# Recognition of a thioesterase domain by a nanobody

A protein surface that mixes acidic, basic and nonpolar side chains poses a problem of compensation: a partner must cover the nonpolar patches while repaying each polar group for the water it displaces. The site studied here, formed largely by strands and loops of a thioesterase domain-containing protein from Alphaproteobacteria, was such a surface. All structures and binding outcomes were computed, and none was measured.

Target sequence: MSNSLPPFDPSEAAKFFFKHGHSGWLGLRYSAHADNWVELELPWREDLLGEPERAVLASGPIVSLMDMASGMSIWQAKGTFTPIATLDLRVDYQRPARERSAVWGRVECYRTTRSAAFVRGIAHDGDLDDPVAHVAGVFMTIDRDPRQGKVPAGQDAEGSQPGTGDA

Starting nanobody: QVQLVESGGGLVRPGGSLRLSCAASGSTSSIYAMGWYRQAPGKQRELVARIFKSGSTDYADSVKGRFTISRDNAKNAVYLQMNSLKPEDTAVYYCNARVDGYPPDRYWGQGTQVTVSS

Structure prediction before any mutation:
């Protein structure tokens, strides 16, 4: 009975977040995951271009992609939803994405402490050894003991959603 | 457009090995990555390994050091060598191809069962 709740599933969480808000408007999709990382897709779309002549996705949507993927990677690593907030997210762009290409954000949560989570990752367009950008970030986390000051676990707390550090 | 045919699944004892194969046909020049996903009963499909056109590879942490993905460009085929198999590796394994201009979940094989049990 205690295991009737499913473990956190990035593909199901992405369906929830794709329905609404900024990430839904961007058209973000689930791509892949493993034990401690998540990959999301930002589809190519003409109204998301930075330079009209080059048909490449703008940097702003890519930051949003990476922030969402970072939040999900933390939940993947912890195995559950918990409130999080972006403290720092650095995106070091190396090159433009390929023309008319989607961009994928692949983020690993590589360390957690009592109150923080640390992520690193890349934005790529099909070559993991030549990324579009490198990403690093720090997120505040709140790990409440279920037996202390019990409050309902809520996905509608603002700190629990990926993208709380929206640009 | 792209058709994928898997082979090589079966029943194996813990510690054993299997080799999965996936051949792609059709409009294969636009494929930028191929890989293997698996789905165990009651679980969601998850990445096992993938290989990009560049040759770069990506693995789930649970299979690193045990599984190796490789590609034969002349045959448009990818292979998954699975060593040191564990009961936790039991799943249906699906080949996926990622094609420029299409979503990552567009092209899949039919799946091949891998069962690891004593």
């Amino acid at each position: 009975m205690s295991n009737s709740l499913p473990p956190f599933d990035p593909s199901e969480a992405a369906k929830f977040f794709f329905k609404h808000g900024h990430s839904g408007w961007l058209g973000l999709r689930y791509s892949a995951h493993a034990d401690n990382w998540v990959e999301l897709e930002l589809p190519w779309r003409e109204d998301l271009l930075g330079e009209p002549e080059r048909a490449v996705l703008a940097s702003g949507p890519i930051v949003s992609l990476m922030d969402m993927a970072s939040g999900m990677s933390i939940w993947q690593a912890k195995g559950t939803f918990t409130p999080i907030a972006t403290l720092d997210l650095r995106v070091d762009y190396q090159r433009p994405a390929r023309e008319r290409s989607a961009v994928w954000g692949r983020v690993e949560c590589y360390r957690t402490t009592r109150s923080a989570a640390f992520v690193r990752g890349i934005a790529h367009d099909g070559d993991l050894d030549d990324p579009v950008a490198h990403v690093a970030g720090v997120f505040m986390t709140i790990d409440r003991d279920p037996r202390q000051g019990k409050v309902p676990a809520g996905q509608d707390a603002e700190g629990s959603q990926p993208g709380t550090g929206d640009a | 457009q792209v058709q994928l045919v898997e082979s090589g699944g079966g029943l194996v004892r813990p510690g054993g090995s299997l080799r999965l194969s996936c051949a792609a046909s059709g409009s294969t020049s636009s494929i930028y990555a191929m890989g293997w996903y698996r789905q165990a009963p009651g679980k969601q499909r998850e990445l096992v390994a993938r290989i990009f056109k560049s040759g770069s590879t990506d693995y789930a942490d649970s299979v690193k050091g045990r599984f190796t993905i490789s590609r034969d460009n002349a045959k448009n085929a990818v292979y998954l060598q699975m060593n040191s198999l564990k009961p936790e590796d039991t799943a249906v394994y699906y080949c996926n191809a990622r094609v420029d201009g299409y979503p990552p979940d567009r092209y899949w094989g039919q799946g091949t069962q891998v069962t690891v049990s004593s």

Residues were numbered sequentially along each chain, without an antibody numbering scheme. Each mutant was compared with the baseline, the best design up to that point, which was initially the starting nanobody. Changed residues always belonged to the binder, and the partners they touched to the target.

1. The first mutant combined F52Y and S54D in CDR2. Phe52 had rested against the target's His124, Gly126 and Leu128, and Ser54 against Asp127. The mutant was predicted to underperform the baseline by a wide margin. No reliable binding arrangement emerged. A carboxylate beside Asp127 could have been repelled, but the two changes were not separated here.

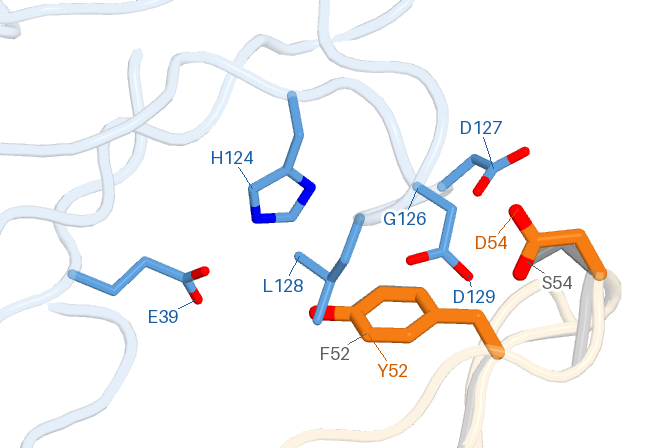
F52Y and S54D overlaid on the baseline pose near target His124, Gly126, Asp127 and Leu128, with old side chains gray, new ones orange and target residues blue. The close-ups each come from a single predicted structure, whose polar contacts are dashed; the text goes by what most predictions agree on, which may be fewer bonds.

2. V99T introduced a hydroxyl in CDR3, where Val99 had made no lasting contact with the target. Engagement was expected to be impaired, and the complex could not be modeled with confidence. The contacts offered no explanation, although a polar group might have disturbed the loop's own packing.

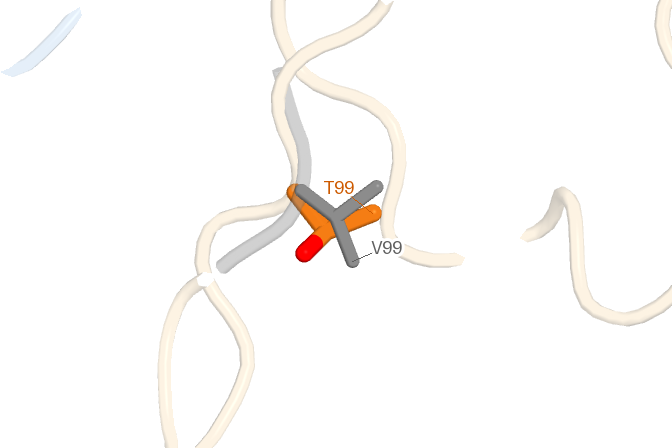
V99T overlaid on the baseline pose, with no target residue close enough to show.

3. P104R replaced a CDR3 proline that had lain against the target's Glu41. The modeling suggested that this change loosened binding. The binder's position became uncertain, so no pairing of arginine with Glu41 could be established. Extra positive charge or lost rigidity may have been responsible.

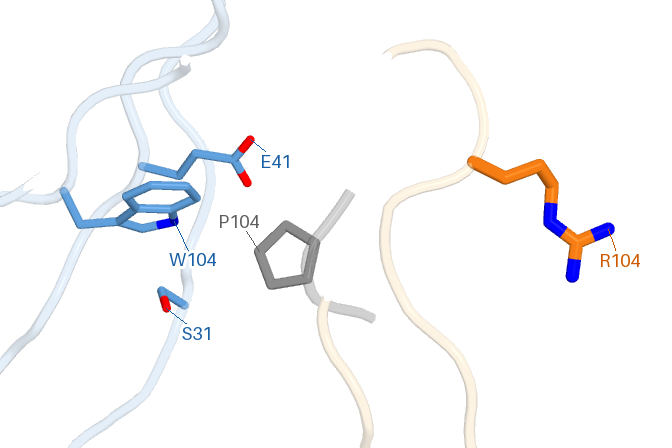
P104R overlaid on the baseline pose near target Ser31, Glu41 and Trp104.

4. R98H shortened a CDR3 side chain that had hydrogen-bonded to the target's Ser31. Predicted binding was neither stronger nor weaker, and the baseline stayed. His98 only grazed Ser31, Glu41 and Trp104, and the binder's Pro103 and Pro104 lost their packing against Arg29 and Glu41. New hydrogen bonds may have compensated: the binder's Pro104 backbone reached Arg29, and its Arg106 reached the backbone of Tyr30.

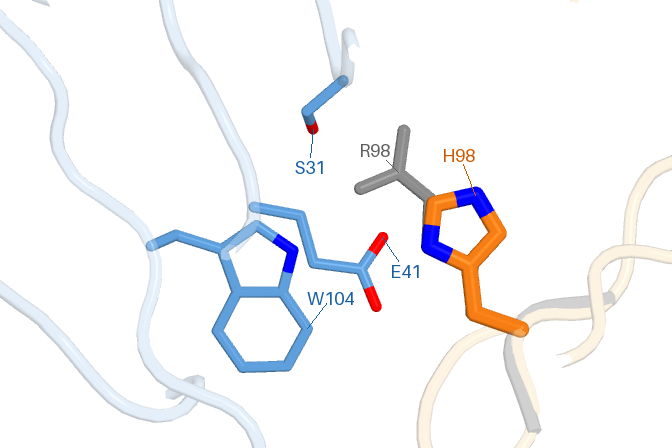
R98H shown in the mutant's pose near target Ser31, Glu41 and Trp104.

5. F52Y was made alone, adding a hydroxyl to the ring that had covered the target's His124, Gly126 and Leu128. The computed interaction suffered, and no dependable pose was found. This patch probably lacked room or a partner for the hydroxyl. The loss was smaller than in mutant 1, suggesting that S54D had added a penalty there.

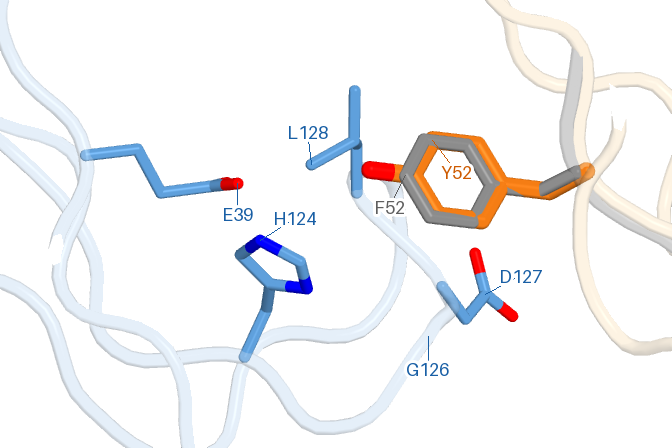
F52Y overlaid on the baseline pose near target His124, Gly126, Asp127 and Leu128.

6. F52Y was next paired with D100G. Phe52 had lain on the same patch, while Asp100 in CDR3 had no persistent target partner. The mutant fell far short of the baseline in predicted binding and had no well-defined pose. Since F52Y alone had cost less, glycine probably contributed, perhaps by removing a charge or loosening the loop.

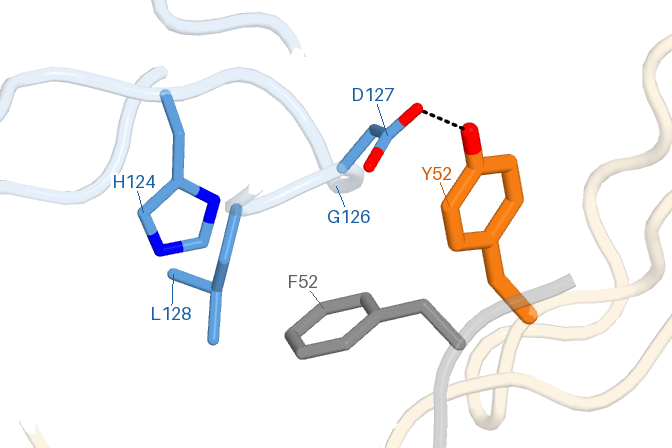
F52Y near target His124, Gly126, Asp127 and Leu128.

7. R50K exchanged one cation for another in CDR2. Arg50 had formed a salt bridge with the target's Glu39, close to the like charge of the target's Arg106. Engagement was predicted to be severely impaired, with no trustworthy pose. Charge alone was apparently insufficient: lysine lacks the reach and the flat array of hydrogen-bond donors with which arginine can grip a carboxylate.

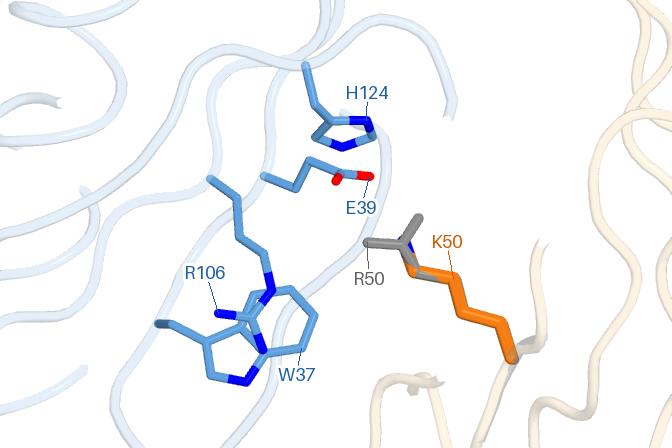
R50K overlaid on the baseline pose near target Trp37, Glu39 and Arg106.

8. Y32F in CDR1 was combined with R98S. Tyr32 had leaned on the target's Trp104, and Arg98 had bonded to Ser31. The modeled complex suggested essentially unchanged binding, and neither change was kept. Phe32 retained Trp104 and also met Gly126, whereas Ser98 had no regular partner. In this pose, the tyrosine hydroxyl and the long arginine both seemed dispensable, unless their effects canceled.

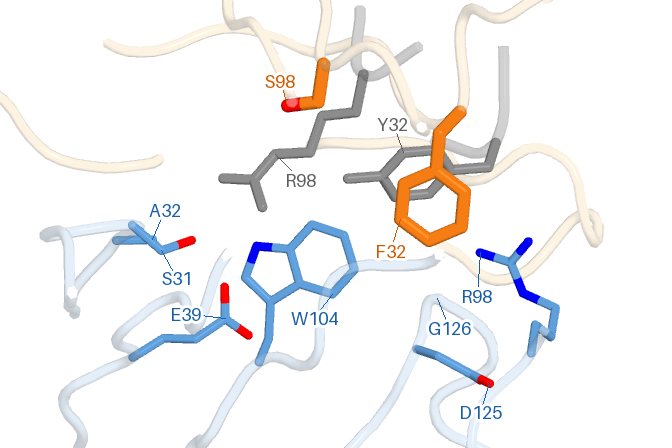
Y32F and R98S near the target's Ser31, Glu39, Trp104 and Gly126.

9. D100L put a nonpolar side chain in place of Asp100, which had not consistently touched the target. The likely effect was much weaker binding, and the model settled on no clear arrangement. Direct contacts did not account for this. Together with mutant 6, the result suggested that the aspartate mattered through its charge or by shaping CDR3.

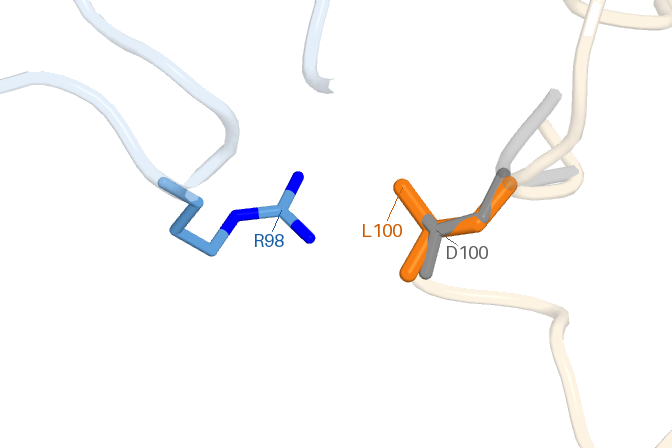
D100L overlaid on the baseline pose near the target's Arg98.

10. S54G removed the small CDR2 side chain that had touched the target's Asp127. The predicted interaction suffered greatly, and the binder could not be placed reliably. Glycine may have both forfeited that contact and made the turn too flexible. With mutant 1, this pointed to a preference for a small, neutral, polar residue.

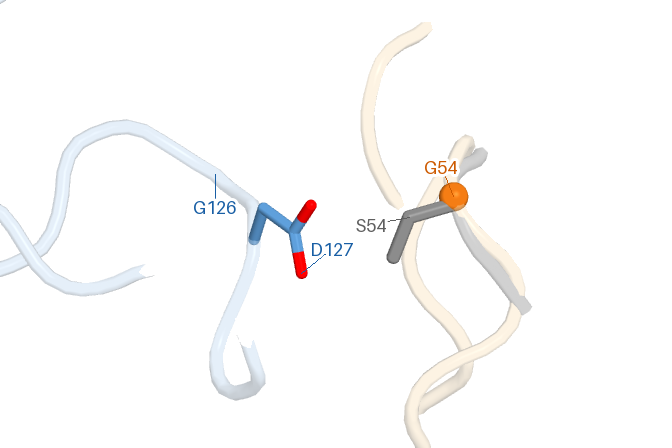
S54G overlaid on the baseline pose near target Gly126 and Asp127.

11. S56W and R98K were introduced together. Ser56 in CDR2 had hydrogen-bonded to the backbone of the target's Leu128, and Arg98 to Ser31. This mutant underperformed the baseline in predicted binding and yielded no credible pose. Position 98 had tolerated other replacements, so suspicion fell on the bulky indole, but neither change was tested alone.

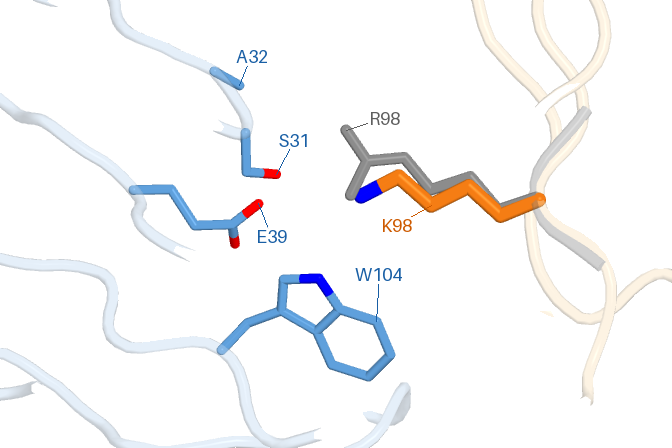
R98K overlaid on the baseline pose near target Ser31, Glu39 and Trp104.

12. R106E reversed the charge of the binder's Arg106, a CDR3 residue without a stable target contact. Engagement was predicted to be greatly enhanced, and this mutant became the baseline. Glu106 had no steady partner either, but the pose shifted. The binder's Arg50 gained a hydrogen bond to Ser31, Phe52 reached Trp104, and Asp58 drew near the like-charged Glu39. Its Arg98 left Ser31, Leu47 left Trp37, and Glu46 escaped a repulsive approach to Asp35. The benefit was presumably indirect, perhaps because a less positive CDR3 sat more easily near the target's Arg29.

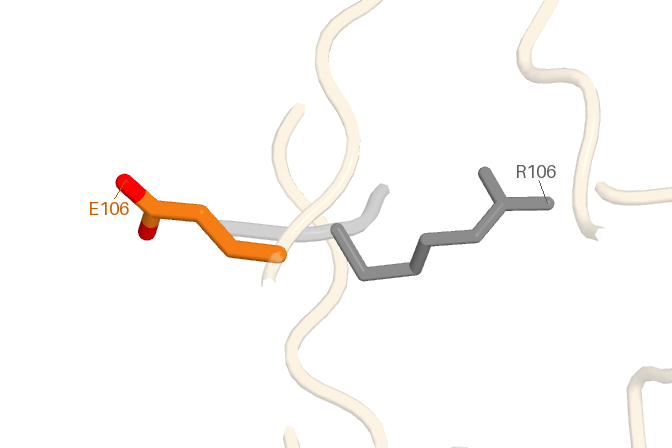
R106E, with no target residue close enough to show.

13. Y32E was combined with R98H. In the new pose, Tyr32 had hydrogen-bonded to the target's Arg29 and Glu41 and lain against Glu41 and Trp104. The binder's Arg98, although near the like-charged Arg29, had formed a salt bridge with Glu41 and bonded to the Tyr30 backbone. The model suggested no appreciable change in binding, so the baseline stood. Glu32 kept Trp104 and paired with the target's own Arg98, while His98 hydrogen-bonded to Glu41. The binder's Tyr102 met Pro43, but its Asp100 and Glu106 approached Glu41, and its Pro104 lost a backbone bond to Arg29. Gains and losses plausibly balanced.

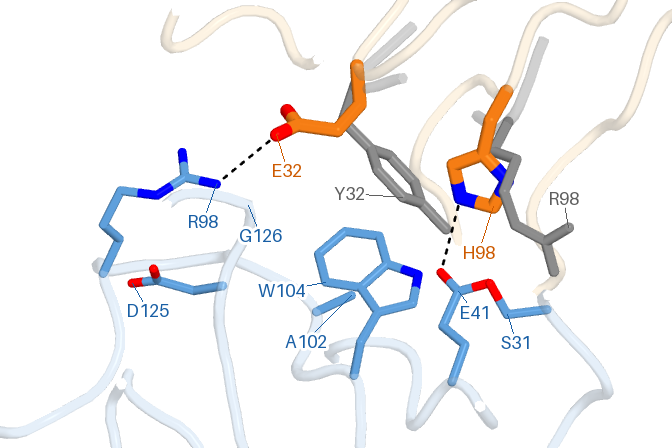
Y32E and R98H near the target's Glu41, Arg98 and Trp104.

14. Y32N alone replaced the ring that had engaged the target's Arg29, Glu41 and Trp104 with a compact amide. Predicted binding became stronger, and the change was carried forward. Asn32 preserved a hydrogen bond to Glu41 and contact with Trp104. The smaller neutral side chain may have served these partners with less crowding.

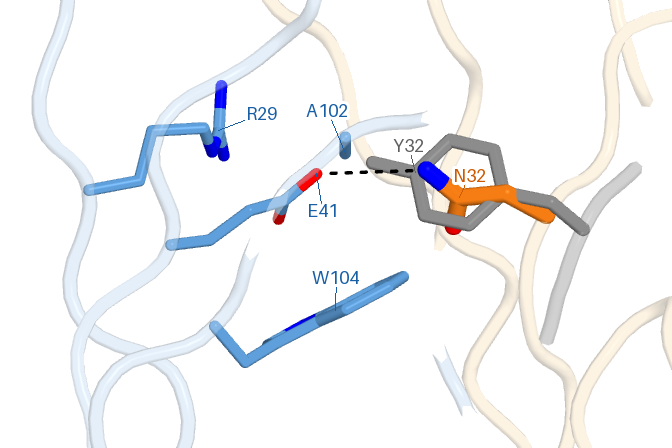
Y32N near target Arg29, Glu41 and Trp104.

15. S56Y was paired with P104M. Ser56 had by then bonded to the backbone of the target's Gly126, and Pro104 had rested on Arg29 and Pro43. The computed interaction benefited, and both changes entered the baseline. Tyr56 spread across Asp127, Leu128 and Asp129, while the Met104 backbone hydrogen-bonded to Arg29. The binder's Tyr102 gained Pro43, and its Asp58 lost Leu128. Broader coverage of the target loop was a plausible cause, though this mutant could not apportion the credit.

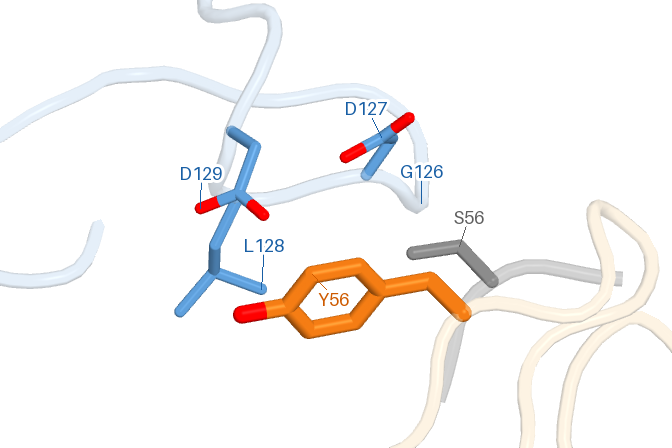
S56Y near target Gly126, Asp127, Leu128 and Asp129.

16. Y102E substituted a carboxylate for the CDR3 ring that had lain against the target's Pro43 and Arg45. The mutant was predicted to underperform the baseline. Glu102 found no lasting partner, despite the arginine. The binder's Asp105 gained a salt bridge with Arg29, while Met104 lost its backbone bond there. This edge of the site apparently valued a broad ring over an opposite charge.

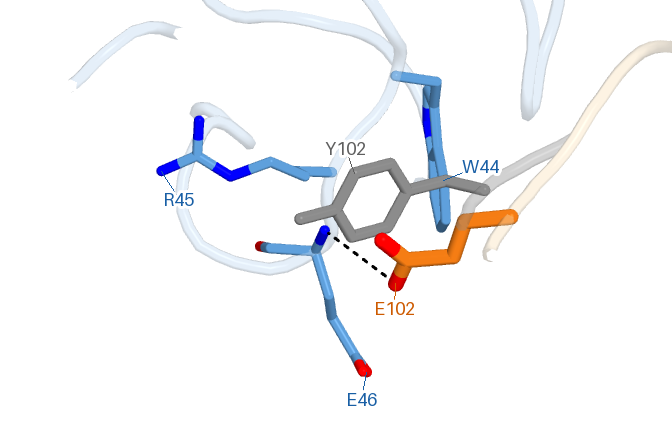
Y102E shown in the mutant's pose near target Trp44, Arg45 and Glu46.

17. Y56S and Y102E together removed the ring covering the target's Asp127, Leu128 and Asp129 and the ring on Pro43 and Arg45. Engagement was expected to be strongly impaired. Ser56 touched Leu128 and bonded to its backbone, while Glu102 again went unpartnered. The loss exceeded that of Y102E alone, implying that Tyr56 offered more than serine's hydrogen bond could replace.

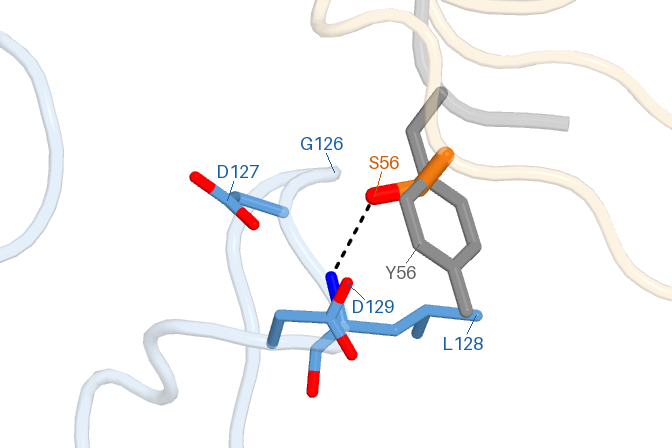
Y56S near target Gly126, Asp127, Leu128 and Asp129.

18. V99I slightly enlarged Val99, which in this baseline had just brushed the target's Arg29 and Glu41. The modeled complex suggested about the same binding, and the change was not retained. Ile99 made no persistent contact, although the binder's Glu106 formed a salt bridge with Arg29. Given the earlier result with threonine, nonpolar character seemed to matter more here than exact size.

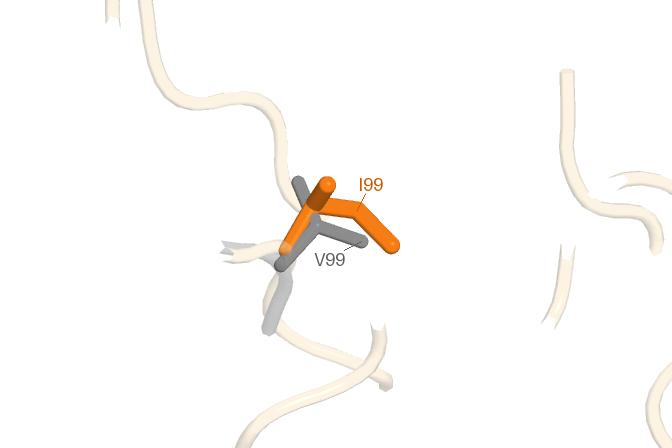
V99I, with no target residue close enough to show.

The best design overall was mutant 15, carrying Y32N, S56Y, P104M and R106E. It was predicted to bind far better than the starting nanobody, and its interface was modeled with confidence.

Final nanobody: QVQLVESGGGLVRPGGSLRLSCAASGSTSSINAMGWYRQAPGKQRELVARIFKSGYTDYADSVKGRFTISRDNAKNAVYLQMNSLKPEDTAVYYCNARVDGYPMDEYWGQGTQVTVSS

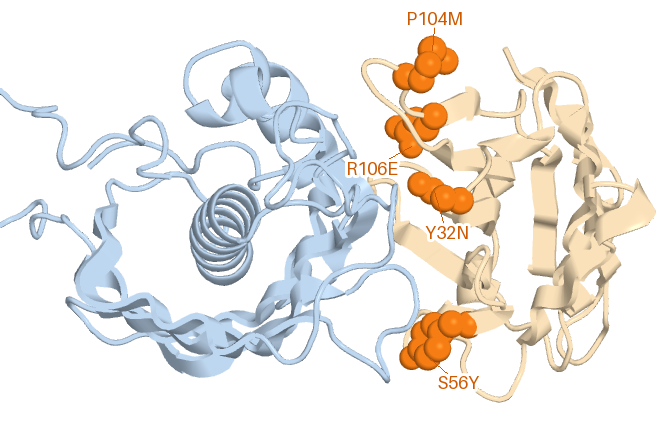
The final complex, with the target pale blue, the binder pale orange and the side chains that differ from the start as orange spheres.

The predictions favored aromatic cover at separate parts of the site: the binder's Phe52 on the target's Trp104, His124 and Gly126, Tyr56 along Asp127 to Asp129, and Tyr102 on Pro43 and Arg45. Between these, they favored arginine at binder position 50 for Glu39 and Ser31, a small hydroxyl at 54 for the Gly126 backbone, and a compact amide at 32 beside Trp104.

Other contacts completed the modeled interface. The binder's Asp58 paired with the target's Arg106, its Met104 backbone bonded to Arg29, and its Arg98, though more replaceable, paired with Glu41. Framework residues Tyr37, Gln44 and Leu47 engaged the target around Phe8 to Asp9 and Ser31 to His33.

Within CDR3, the predictions preferred acidic residues at 100 and 106 and a nonpolar one at 99, even without steady contacts. They argued against tyrosine at 52, lysine at 50, glycine or probably aspartate at 54, glutamate at 102 and arginine at 104.